# An antibody Fv against a Rhizobiaceae transcriptional regulator

## The starting interface

We begin with an antibody Fv that sits across a loop and the neighboring helices of its target, a transcriptional regulator protein from Rhizobiaceae. Every structure and binding effect here is inferred by computation, not measured.

Here is the target: MKTDTKRAIGRSPAVSILSDREIRCLQLVAEGMRSDEAANALVLSREEVNQALVSAQEKLEASNLMHAVSLAMLIGVIDHTDPHQPK

And here is the starting design: VH: EVQLVESGGGLVKPGGSLRLSCAASGFTISNKIMHWVRQTPEKRLEWVATITGRLGETYFPDSVKGRFTISRDNAKNSLYLQMNSLRAEDTAVYYCARLPSFIITLNSGSDGVWGQGTTVTVSS VL: DIVMTQTPLSLSVTPGQPASISCKSSQRLVYYNGKDLLNWYLQKPGQSPQLLIYYASNRLSGVPDRFSGSGSGTDFTLKISRVEAEDVGVYYCMQQVSDPYTFGGGTKVEIK

Folding the sequences together gives this model.
């Protein structure tokens, strides 16, 4: 997963904007990971990943997780990387 | 047409409480991120509250945190701001608002809509 | 908190002449998607604020093309190519990249 390190250092993310954790979780789900696989990859608990995915859905005003992934791709915070293809 | 209408403003003494209401029409607020923004007598605009969509997570700046709460009633398509422990600096016109979302071009025209405001005066 | 500084504080314009409003932020407003989360509002006399520009340069549907937003990072500009009587009011910039959301102090535009 690519992370834009130009995000402002030392300030809190806006309440209606995806956090770094939420973006990372959405990216791994978009790559085909289950939440337990994403938890292992990010060194988070399953609950922390699930909470991030639910929060992301709320912030994107999405109907479900698939819709949230689609919207996140549309606004350009994640990409549609196939995990089986070389990057 | 998309419309937000605030009510419940008035004169209140410091330390008092007041509950503002915002009736939405032309769109459903139940899964929408909604905000309260206030405008001081000096015409400064200040964000004061956010509620998220289905789960209703709430957010506040430090200036009102612990004193204000935001809620909604989906059956009435209405948003509320409960203001407690009011101070003189809370004197403002309070607006209910849909601030721009991440996907403004995909919304049905509700993004960027503000109500007409309701005036709160906190004075001895 | 991100401080948003607008200049000038007020502007008197002959009808049909251009106007330009500056908004400078104390921190960069760029988000992960490469967009600057900077909005412009107009508050006409006796009215609530209305959104004109989002993502620094995108006009909201229905906003006349005489309004244009530009800039990136920390320096942003709103231009009105030909000011009309209906453009009178106070213009505010607003950042939505960091909590708390903050607004500029406003620029009053009047007709001479």
């Amino acid at each position: 997963m690519k992370t834009d390190t130009k995000r402002a250092i030392g300030r809190s993310p806006a309440v209606s904007i995806l956090s770094d954790r939420e973006i990372r979780c959405l990216q791994l789900v978009a790559e085909g990971m289950r939440s337990d696989e994403a938890a292992n990859a990010l060194v988070l608990s399953r609950e922390e990943v699930n909470q991030a995915l639910v929060s992301a859905q709320e912030k994107l005003e999405a109907s479900n997780l698939m819709h949230a992934v689609s919207l996140a791709m549309l606004i350009g915070v994640i990409d549609h990387t196939d995990p089986h293809q070389p990057k | 047409e998309v419309q937000l209408v605030e009510s419940g403003g008035g004169l209140v003494k410091p330390g008092g409480s007041l509950r503002l209401s915002c009736a939405a029409s032309g769109f459903t607020i139940s899964n929408k991120i909604m905000h309260w923004v206030r405008q001081t007598p000096e015409k400064r605009l200040e964000w004061v509250a956010t509620i998220t969509g289905r789960l209703g997570e709430t957010y506040f700046p430090d200036s009102v945190k612990g004193r204000f709460t935001i809620s909604r009633d989906n059956a009435k398509n209405s948003l509320y701001l409960q203001m407690n422990s009011l101070r003189a600096e809370d004197t403002a016109v309070y607006y209910c608002a849909r601030l721009p979302s991440f996907i403004i071009t995909l919304n049905s025209g509700s993004d960027g809509v503000w109500g007409q405001g309701t005036t709160v005066t906190v004075s001895s | 908190d991100i401080v948003m500084t607008q200049t000038p504080l007020s502007l008197s314009v002959t009808p049909g002449q251009p106007a330009s409003i500056s908004c400078k932020s104390s921190q960069r407003l760029v988000y992960y998607n490469g967009k600057d989360l900077l909005n412009w509002y107009l508050q006409k006399p006796g009215q609530s604020p209305q959104l004109l520009i989002y993502y620094a340069s995108n006009r909201l549907s229905g906003v006349p093309d005489r309004f244009s937003g530009s800039g990136s990072g920390t320096d942003f500009t709103l231009k009105i190519s030909r000011v009309e009587a209906e453009d009178v009011g106070v213009y505010y910039c607003m950042q939505q990249v960091s909590d708390p959301y903050t607004f500029g102090g406003g620029t009053k535009v009047e007709i001479k």

I label binder residues HC for the heavy chain or LC for the light chain; all others are the target's. Numbering runs sequentially along each chain.

Along the target's loop, LC Tyr101 hydrogen-bonds to Ser16, while LC Tyr31 and LC Leu37 rest on Ile17. CDR-H2 gathers around Glu58, HC Arg98 forms a salt bridge with Glu61, and hydrophobic CDR-H3 residues cover Leu71, Leu74 and Ile75. We build each design from the best so far, the incumbent, and compare the two.

## CDR-H3, CDR-H2 and CDR-L3

What HC p.Phe102Ile produces, where the target is concerned, is tighter predicted binding. In CDR-H3, the phenylalanine touches Ser16, Ile17, Leu18 and Ile75. Isoleucine gives up Ile17 but adds Lys59 and Leu60, so a compact branched chain may fit between loop and helix better than a flat ring. CDR-H2 loses some contact, including a hydrogen bond from HC Gly53, yet this becomes the incumbent.

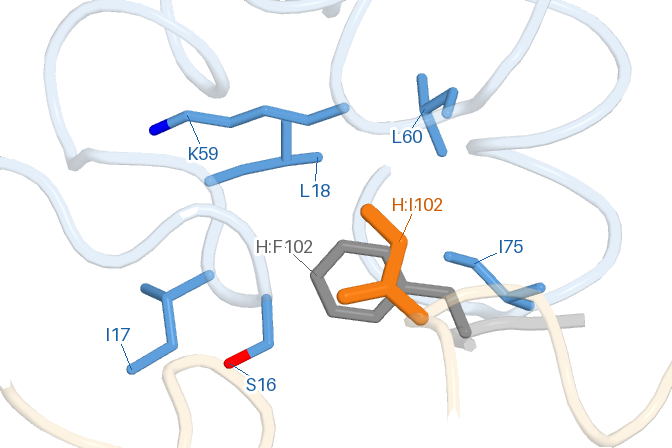
HC p.Phe102Ile, with the old side chain gray, the new one orange, and target Ser16, Ile17, Leu18, Lys59, Leu60 and Ile75 blue. The close-ups each come from a single predicted structure, whose polar contacts are dashed; the text goes by what most predictions agree on, which may be fewer bonds.

With HC p.Leu55Asn in place, predicted binding stays level. Either residue at this CDR-H2 position leans on Glu58 and hydrogen-bonds to it through the binder's backbone, which may be why the side chain matters little. HC Gly53 regains its bond to Glu58, but we keep leucine.

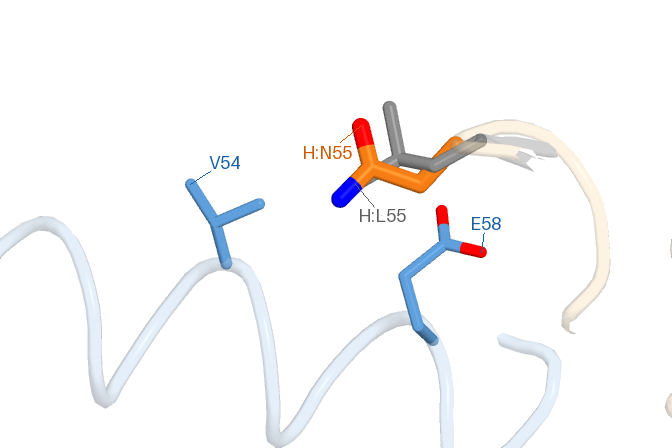
HC p.Leu55Asn beside target Val54 and Glu58.

If LC p.Val97Phe, LC p.Asp99Met and LC p.Tyr101Trp are tested together, they should come out far behind the incumbent. In CDR-L3, phenylalanine keeps valine's contact with Ile17, and methionine trades Ser12 for Pro13 through Val15. Tryptophan touches Val15 but loses tyrosine's hydrogen bonds to the Val15 and Ser16 backbone. The binder shifts, perhaps crowded by the added bulk, though we cannot blame any one substitution.

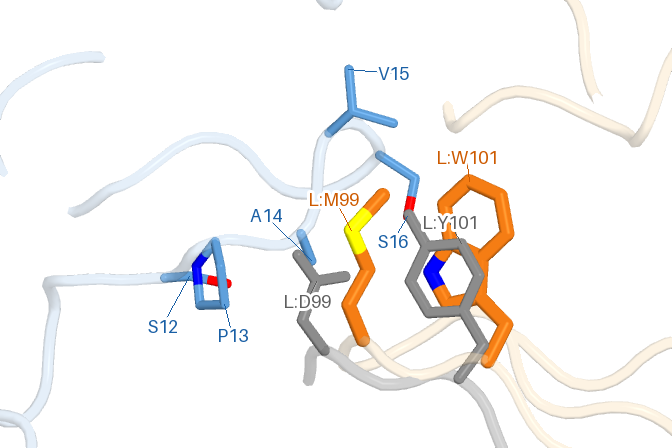
LC p.Asp99Met and LC p.Tyr101Trp along target Ser12 through Ser16.

What HC p.Ile103Arg produces is essentially unaltered binding in the model. This CDR-H3 isoleucine rests on Ile75; arginine instead lies against Leu60 and Leu71 and hydrogen-bonds to the Glu61 backbone. Those gains may only offset the lost packing and the cost of partly burying a charge. Isoleucine stays.

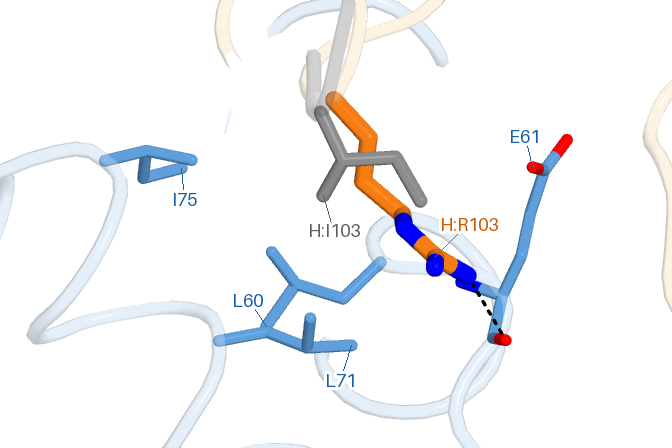
HC p.Ile103Arg among target Leu60, Glu61, Leu71 and Ile75.

## Around target Glu58 and Glu61

With HC p.Lys32Ser in place, predicted binding falls sharply. The CDR-H1 lysine lies along Glu61, which serine scarcely reaches, and the contacts of HC Ile33 and HC Ile102 rearrange. A long, positive side chain plausibly suits this acidic neighbor in both reach and charge.

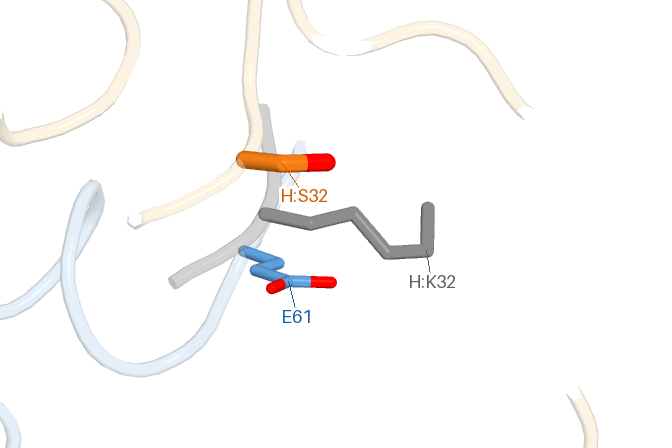
HC p.Lys32Ser beside target Glu61.

If HC p.Ile29Phe is tested, it should come out ahead of the incumbent. Neither residue holds a lasting contact with the target, so the effect appears indirect. The binder resettles, HC Asn31 gains a hydrogen bond to the Glu61 backbone, and HC Thr52 presses against Glu58. The ring may support CDR-H1 from within. We carry it forward.

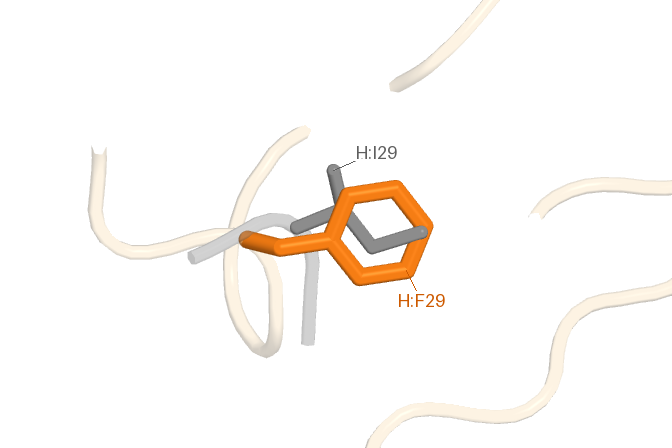
HC p.Ile29Phe, with the old binder laid onto the new pose and no target residue near enough to draw.

What HC p.Gly53Arg, HC p.Arg54Glu and HC p.Ile102Gln produce together is much weaker predicted binding. Where glycine only grazes Glu58, arginine adds a salt bridge, plus hydrogen bonds to the Gln57 and Ala62 backbone. HC position 54 keeps its backbone bond to Glu58, but now brings a like charge. Glutamine bonds to the Ser16 backbone while abandoning Leu18, Lys59 and Leu60, and CDR-H1 loses contacts with Glu61 as the binder moves. The new polar bonds apparently cannot cover the combined losses.

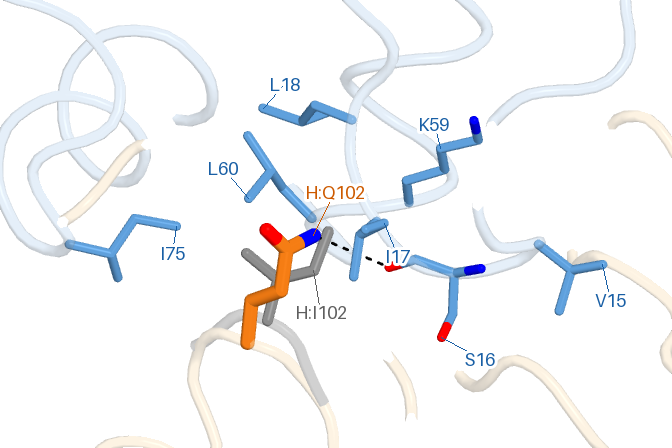
HC p.Ile102Gln among target Val15 through Leu18, Lys59, Leu60 and Ile75.

## The target's helices

With HC p.Leu106Trp in place, computed binding falls. Both side chains at this CDR-H3 position cover Leu74 and Ile75. Although CDR-H2 gains hydrogen bonds, HC Lys32 leaves Glu61 and HC Ile102 leaves Leu18 and Lys59. The large ring seems to disturb packing elsewhere without finding new partners.

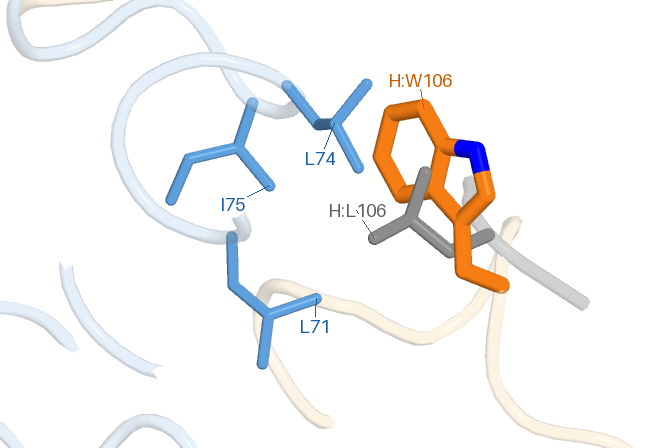
HC p.Leu106Trp beside target Leu71, Leu74 and Ile75.

If HC p.Ser101Gly, HC p.Leu106Tyr and LC p.Tyr101Ile are tested together, they should finish behind the incumbent. Glycine loses serine's faint touch on Glu61, and the new tyrosine covers Leu74 and Ile75 just as leucine does. LC Ile101 gives up both the Ala14 contact and the bond to the Val15 backbone. The binder also shifts, and this design cannot separate the causes.

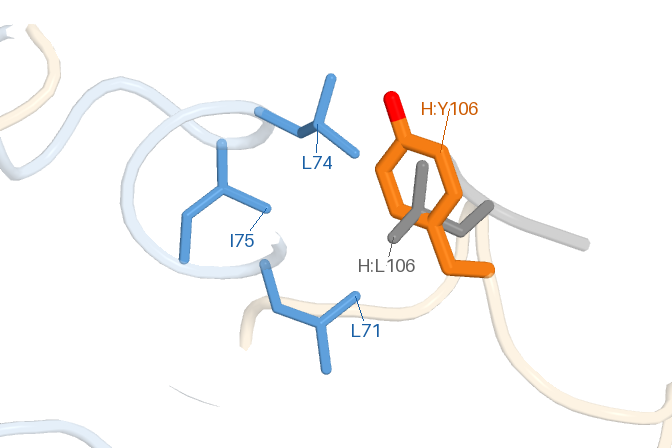
HC p.Leu106Tyr beside target Leu71, Leu74 and Ile75.

What HC p.Ile33Thr, HC p.Thr52Asp and HC p.Leu55Val produce is far weaker predicted binding. In the incumbent, HC Ile33 touches Val15, Lys59 and Glu61, while HC Thr52 and HC Leu55 hydrogen-bond to Glu58. The variant cannot be placed reliably, so its contacts are unknown. Repulsion between the aspartate and Glu58 is plausible, but only a guess.

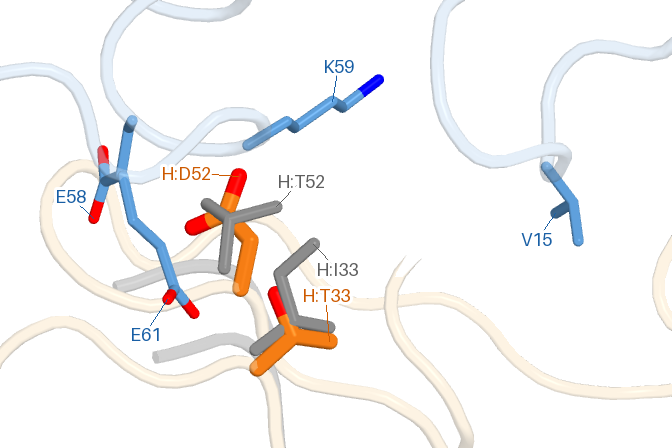
HC p.Ile33Thr and HC p.Thr52Asp with target Val15, Glu58, Lys59 and Glu61.

## The target's loop and the Ile75 edge

With HC p.Thr105Glu, LC p.Asn33Ser and LC p.Tyr101Val in place, predicted binding rises. Glutamate, like threonine, only brushes Ile75, and serine drops asparagine's marginal contacts with Gly76 and Val77. Valine loses tyrosine's hydrogen bond but nestles against Ala14 and Val15. As the binder shifts, HC Ile33 meets Pro13, and HC His35 and framework HC Trp47 meet Ala14. The smaller valine may make room for the target's loop, though its share is not isolated. All three substitutions join the incumbent.

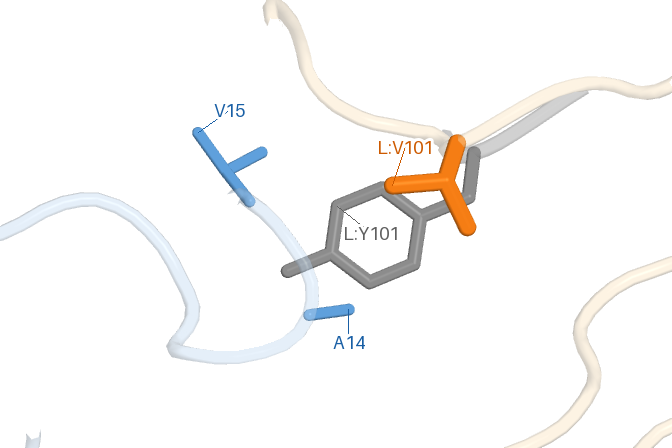
LC p.Tyr101Val beside target Ala14 and Val15, with the old binder laid onto the new pose.

If LC p.Gln96Tyr is tested, it should trail the incumbent. This CDR-L3 glutamine hydrogen-bonds to the Ala14 backbone and pairs with Ser16 backbone to backbone. Tyrosine merely skims that stretch, and the binder slides off the new HC contacts with Pro13 and Ala14, toward Val15. A slender amide probably suits this backbone better than a rigid ring.

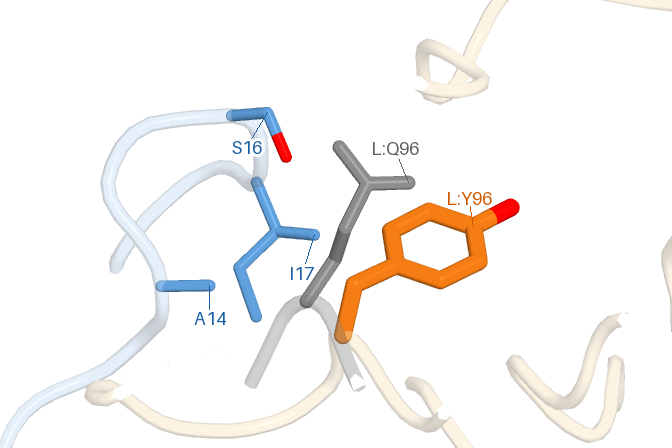
LC p.Gln96Tyr beside target Ala14, Ser16 and Ile17.

What HC p.Glu105Leu, LC p.Leu37Phe and LC p.Ser98Thr produce is weaker modelled binding. The new leucine loses glutamate's slight contact with Ile75, phenylalanine keeps the CDR-L1 contact with Ile17, and threonine reaches Arg11 where serine only grazes Val15. We see a similar slide toward Val15, but the contacts identify no clear cause.

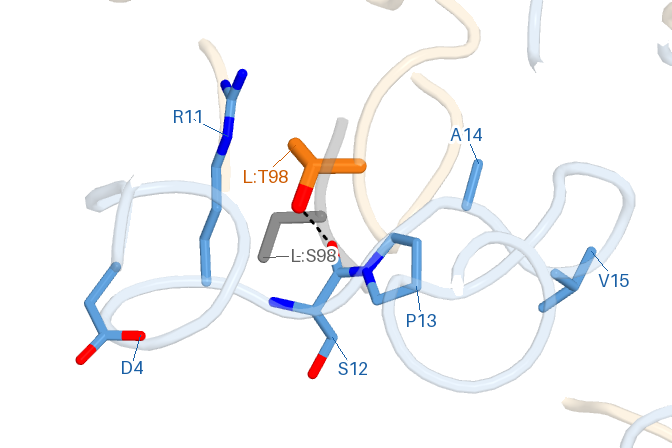
LC p.Ser98Thr with target Asp4 and Arg11 through Val15.

With HC p.Ile103Pro, HC p.Glu105His and LC p.Leu37Phe in place, binding is expected to fall. Histidine settles onto Ile75 and phenylalanine again meets Ile17, but proline hardly reaches Leu71 and Ile75, which isoleucine covers. The binder slides here too. Proline may cost packing or constrain CDR-H3, though the phenylalanine, shared with the previous design, is also suspect.

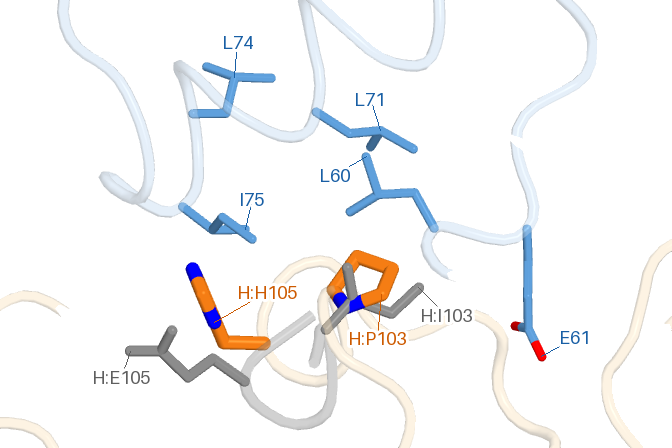
HC p.Ile103Pro and HC p.Glu105His among target Leu60, Glu61, Leu71, Leu74 and Ile75.

## Backbone contacts and the rim

If HC p.Asn31Ala is tested, it should come out level with the incumbent. Alanine loses this CDR-H1 hydrogen bond to the Glu61 backbone, while LC Asp99 trades Val15 for Gly10 and Arg11. Either the bond is worth little or the rearrangement compensates. We keep asparagine.

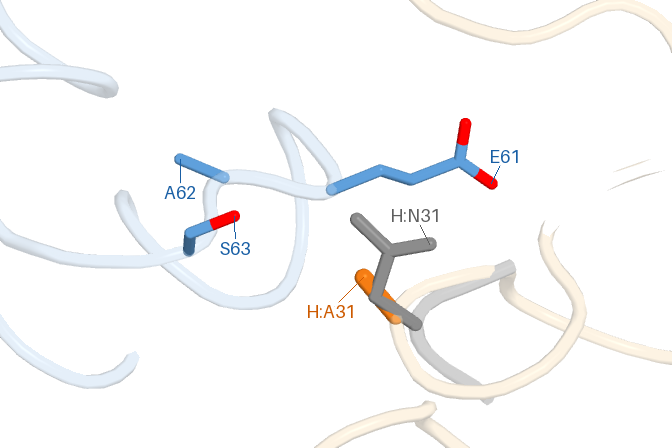
HC p.Asn31Ala beside target Glu61, Ala62 and Ser63.

What HC p.Ser101Gly produces on its own is weaker predicted binding. Both residues hydrogen-bond to Ser16 through their backbone, and the visible loss is elsewhere, between LC Tyr32 and Ile23. The contacts explain little; glycine may leave CDR-H3 too flexible.

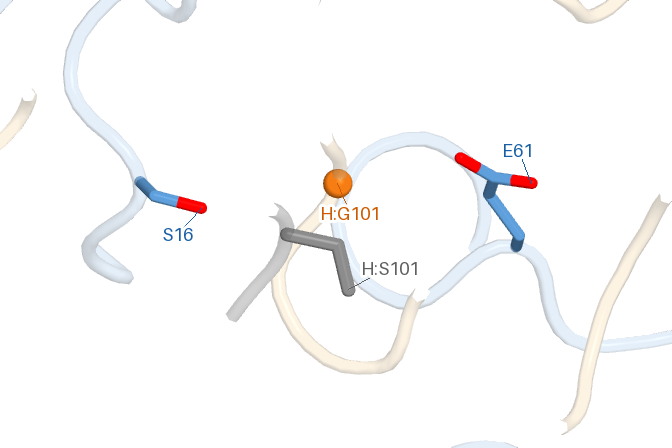
HC p.Ser101Gly with target Ser16 and Glu61.

With LC p.Lys35Arg in place, computed binding stays level. The CDR-L1 lysine only just reaches Ile75, whereas arginine hydrogen-bonds to its backbone. That bond may simply replace one with water, and the incumbent stands.

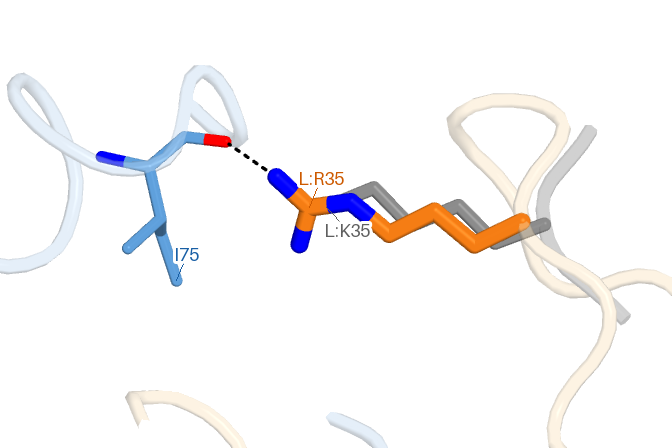
LC p.Lys35Arg beside target Ile75.

If LC p.Pro100Val is tested, it should roughly tie with the incumbent. Neither CDR-L3 residue steadily touches the target. The binder shifts, giving up HC contacts with Pro13 and Ala14 for Val15, and LC Gln96 gains a hydrogen bond to Ser16. So that slide alone probably does not explain the earlier setbacks. Proline stays.

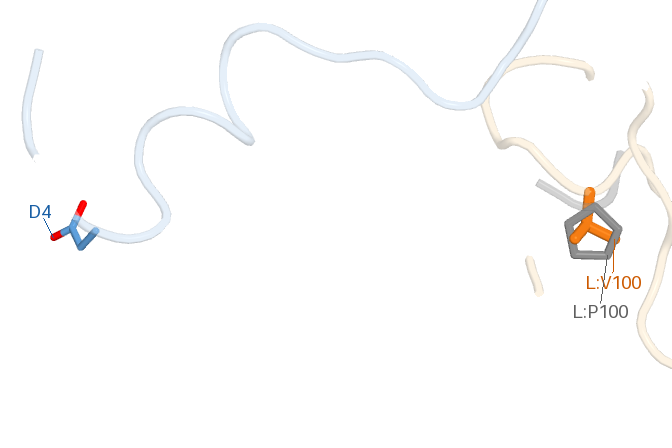
LC p.Pro100Val with target Asp4.

## The interface as a whole

Our best design carries HC p.Ile29Phe, HC p.Phe102Ile, HC p.Thr105Glu, LC p.Asn33Ser and LC p.Tyr101Val. It is predicted to bind far better than the start, and its interface is modelled with confidence.

Here is its sequence: VH: EVQLVESGGGLVKPGGSLRLSCAASGFTFSNKIMHWVRQTPEKRLEWVATITGRLGETYFPDSVKGRFTISRDNAKNSLYLQMNSLRAEDTAVYYCARLPSIIIELNSGSDGVWGQGTTVTVSS VL: DIVMTQTPLSLSVTPGQPASISCKSSQRLVYYSGKDLLNWYLQKPGQSPQLLIYYASNRLSGVPDRFSGSGSGTDFTLKISRVEAEDVGVYYCMQQVSDPVTFGGGTKVEIK

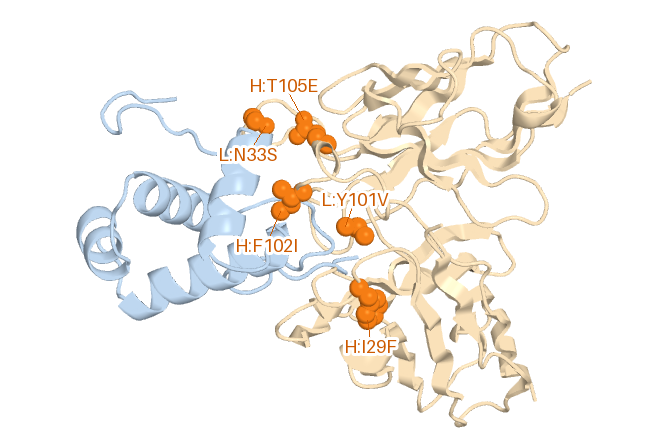
The whole final complex, with the target pale blue, the binder pale orange, and side chains that differ from the start as orange spheres.

So what does this target want? On its hydrophobic surface, the predictions favor aliphatic side chains over aromatic ones: HC Ile102 between Leu18 and Leu60, and HC Leu106 on Leu74 and Ile75. Nearby, HC position 103 accepts isoleucine or arginine.

Around its glutamates, they favor the long, positive HC Lys32 against Glu61. The best design also holds salt bridges from HC Arg98 to Glu61 and from HC Arg54 to Glu58, though neither is tested alone. Along the target's loop, they favor the amide of LC Gln96 and, as part of a combined change, a small hydrophobic LC Val101. HC Phe29 and HC Ser101 seem to help by shaping the binder's own loops.

The predictions argue against serine at HC position 32, glycine at HC position 101, and large rings at HC positions 102 and 106 or LC position 96. Less certainly, they discourage a bulkier CDR-L3 and new acids near Glu58. Overall, they favor a close, undisturbed fit over simply adding hydrogen bonds.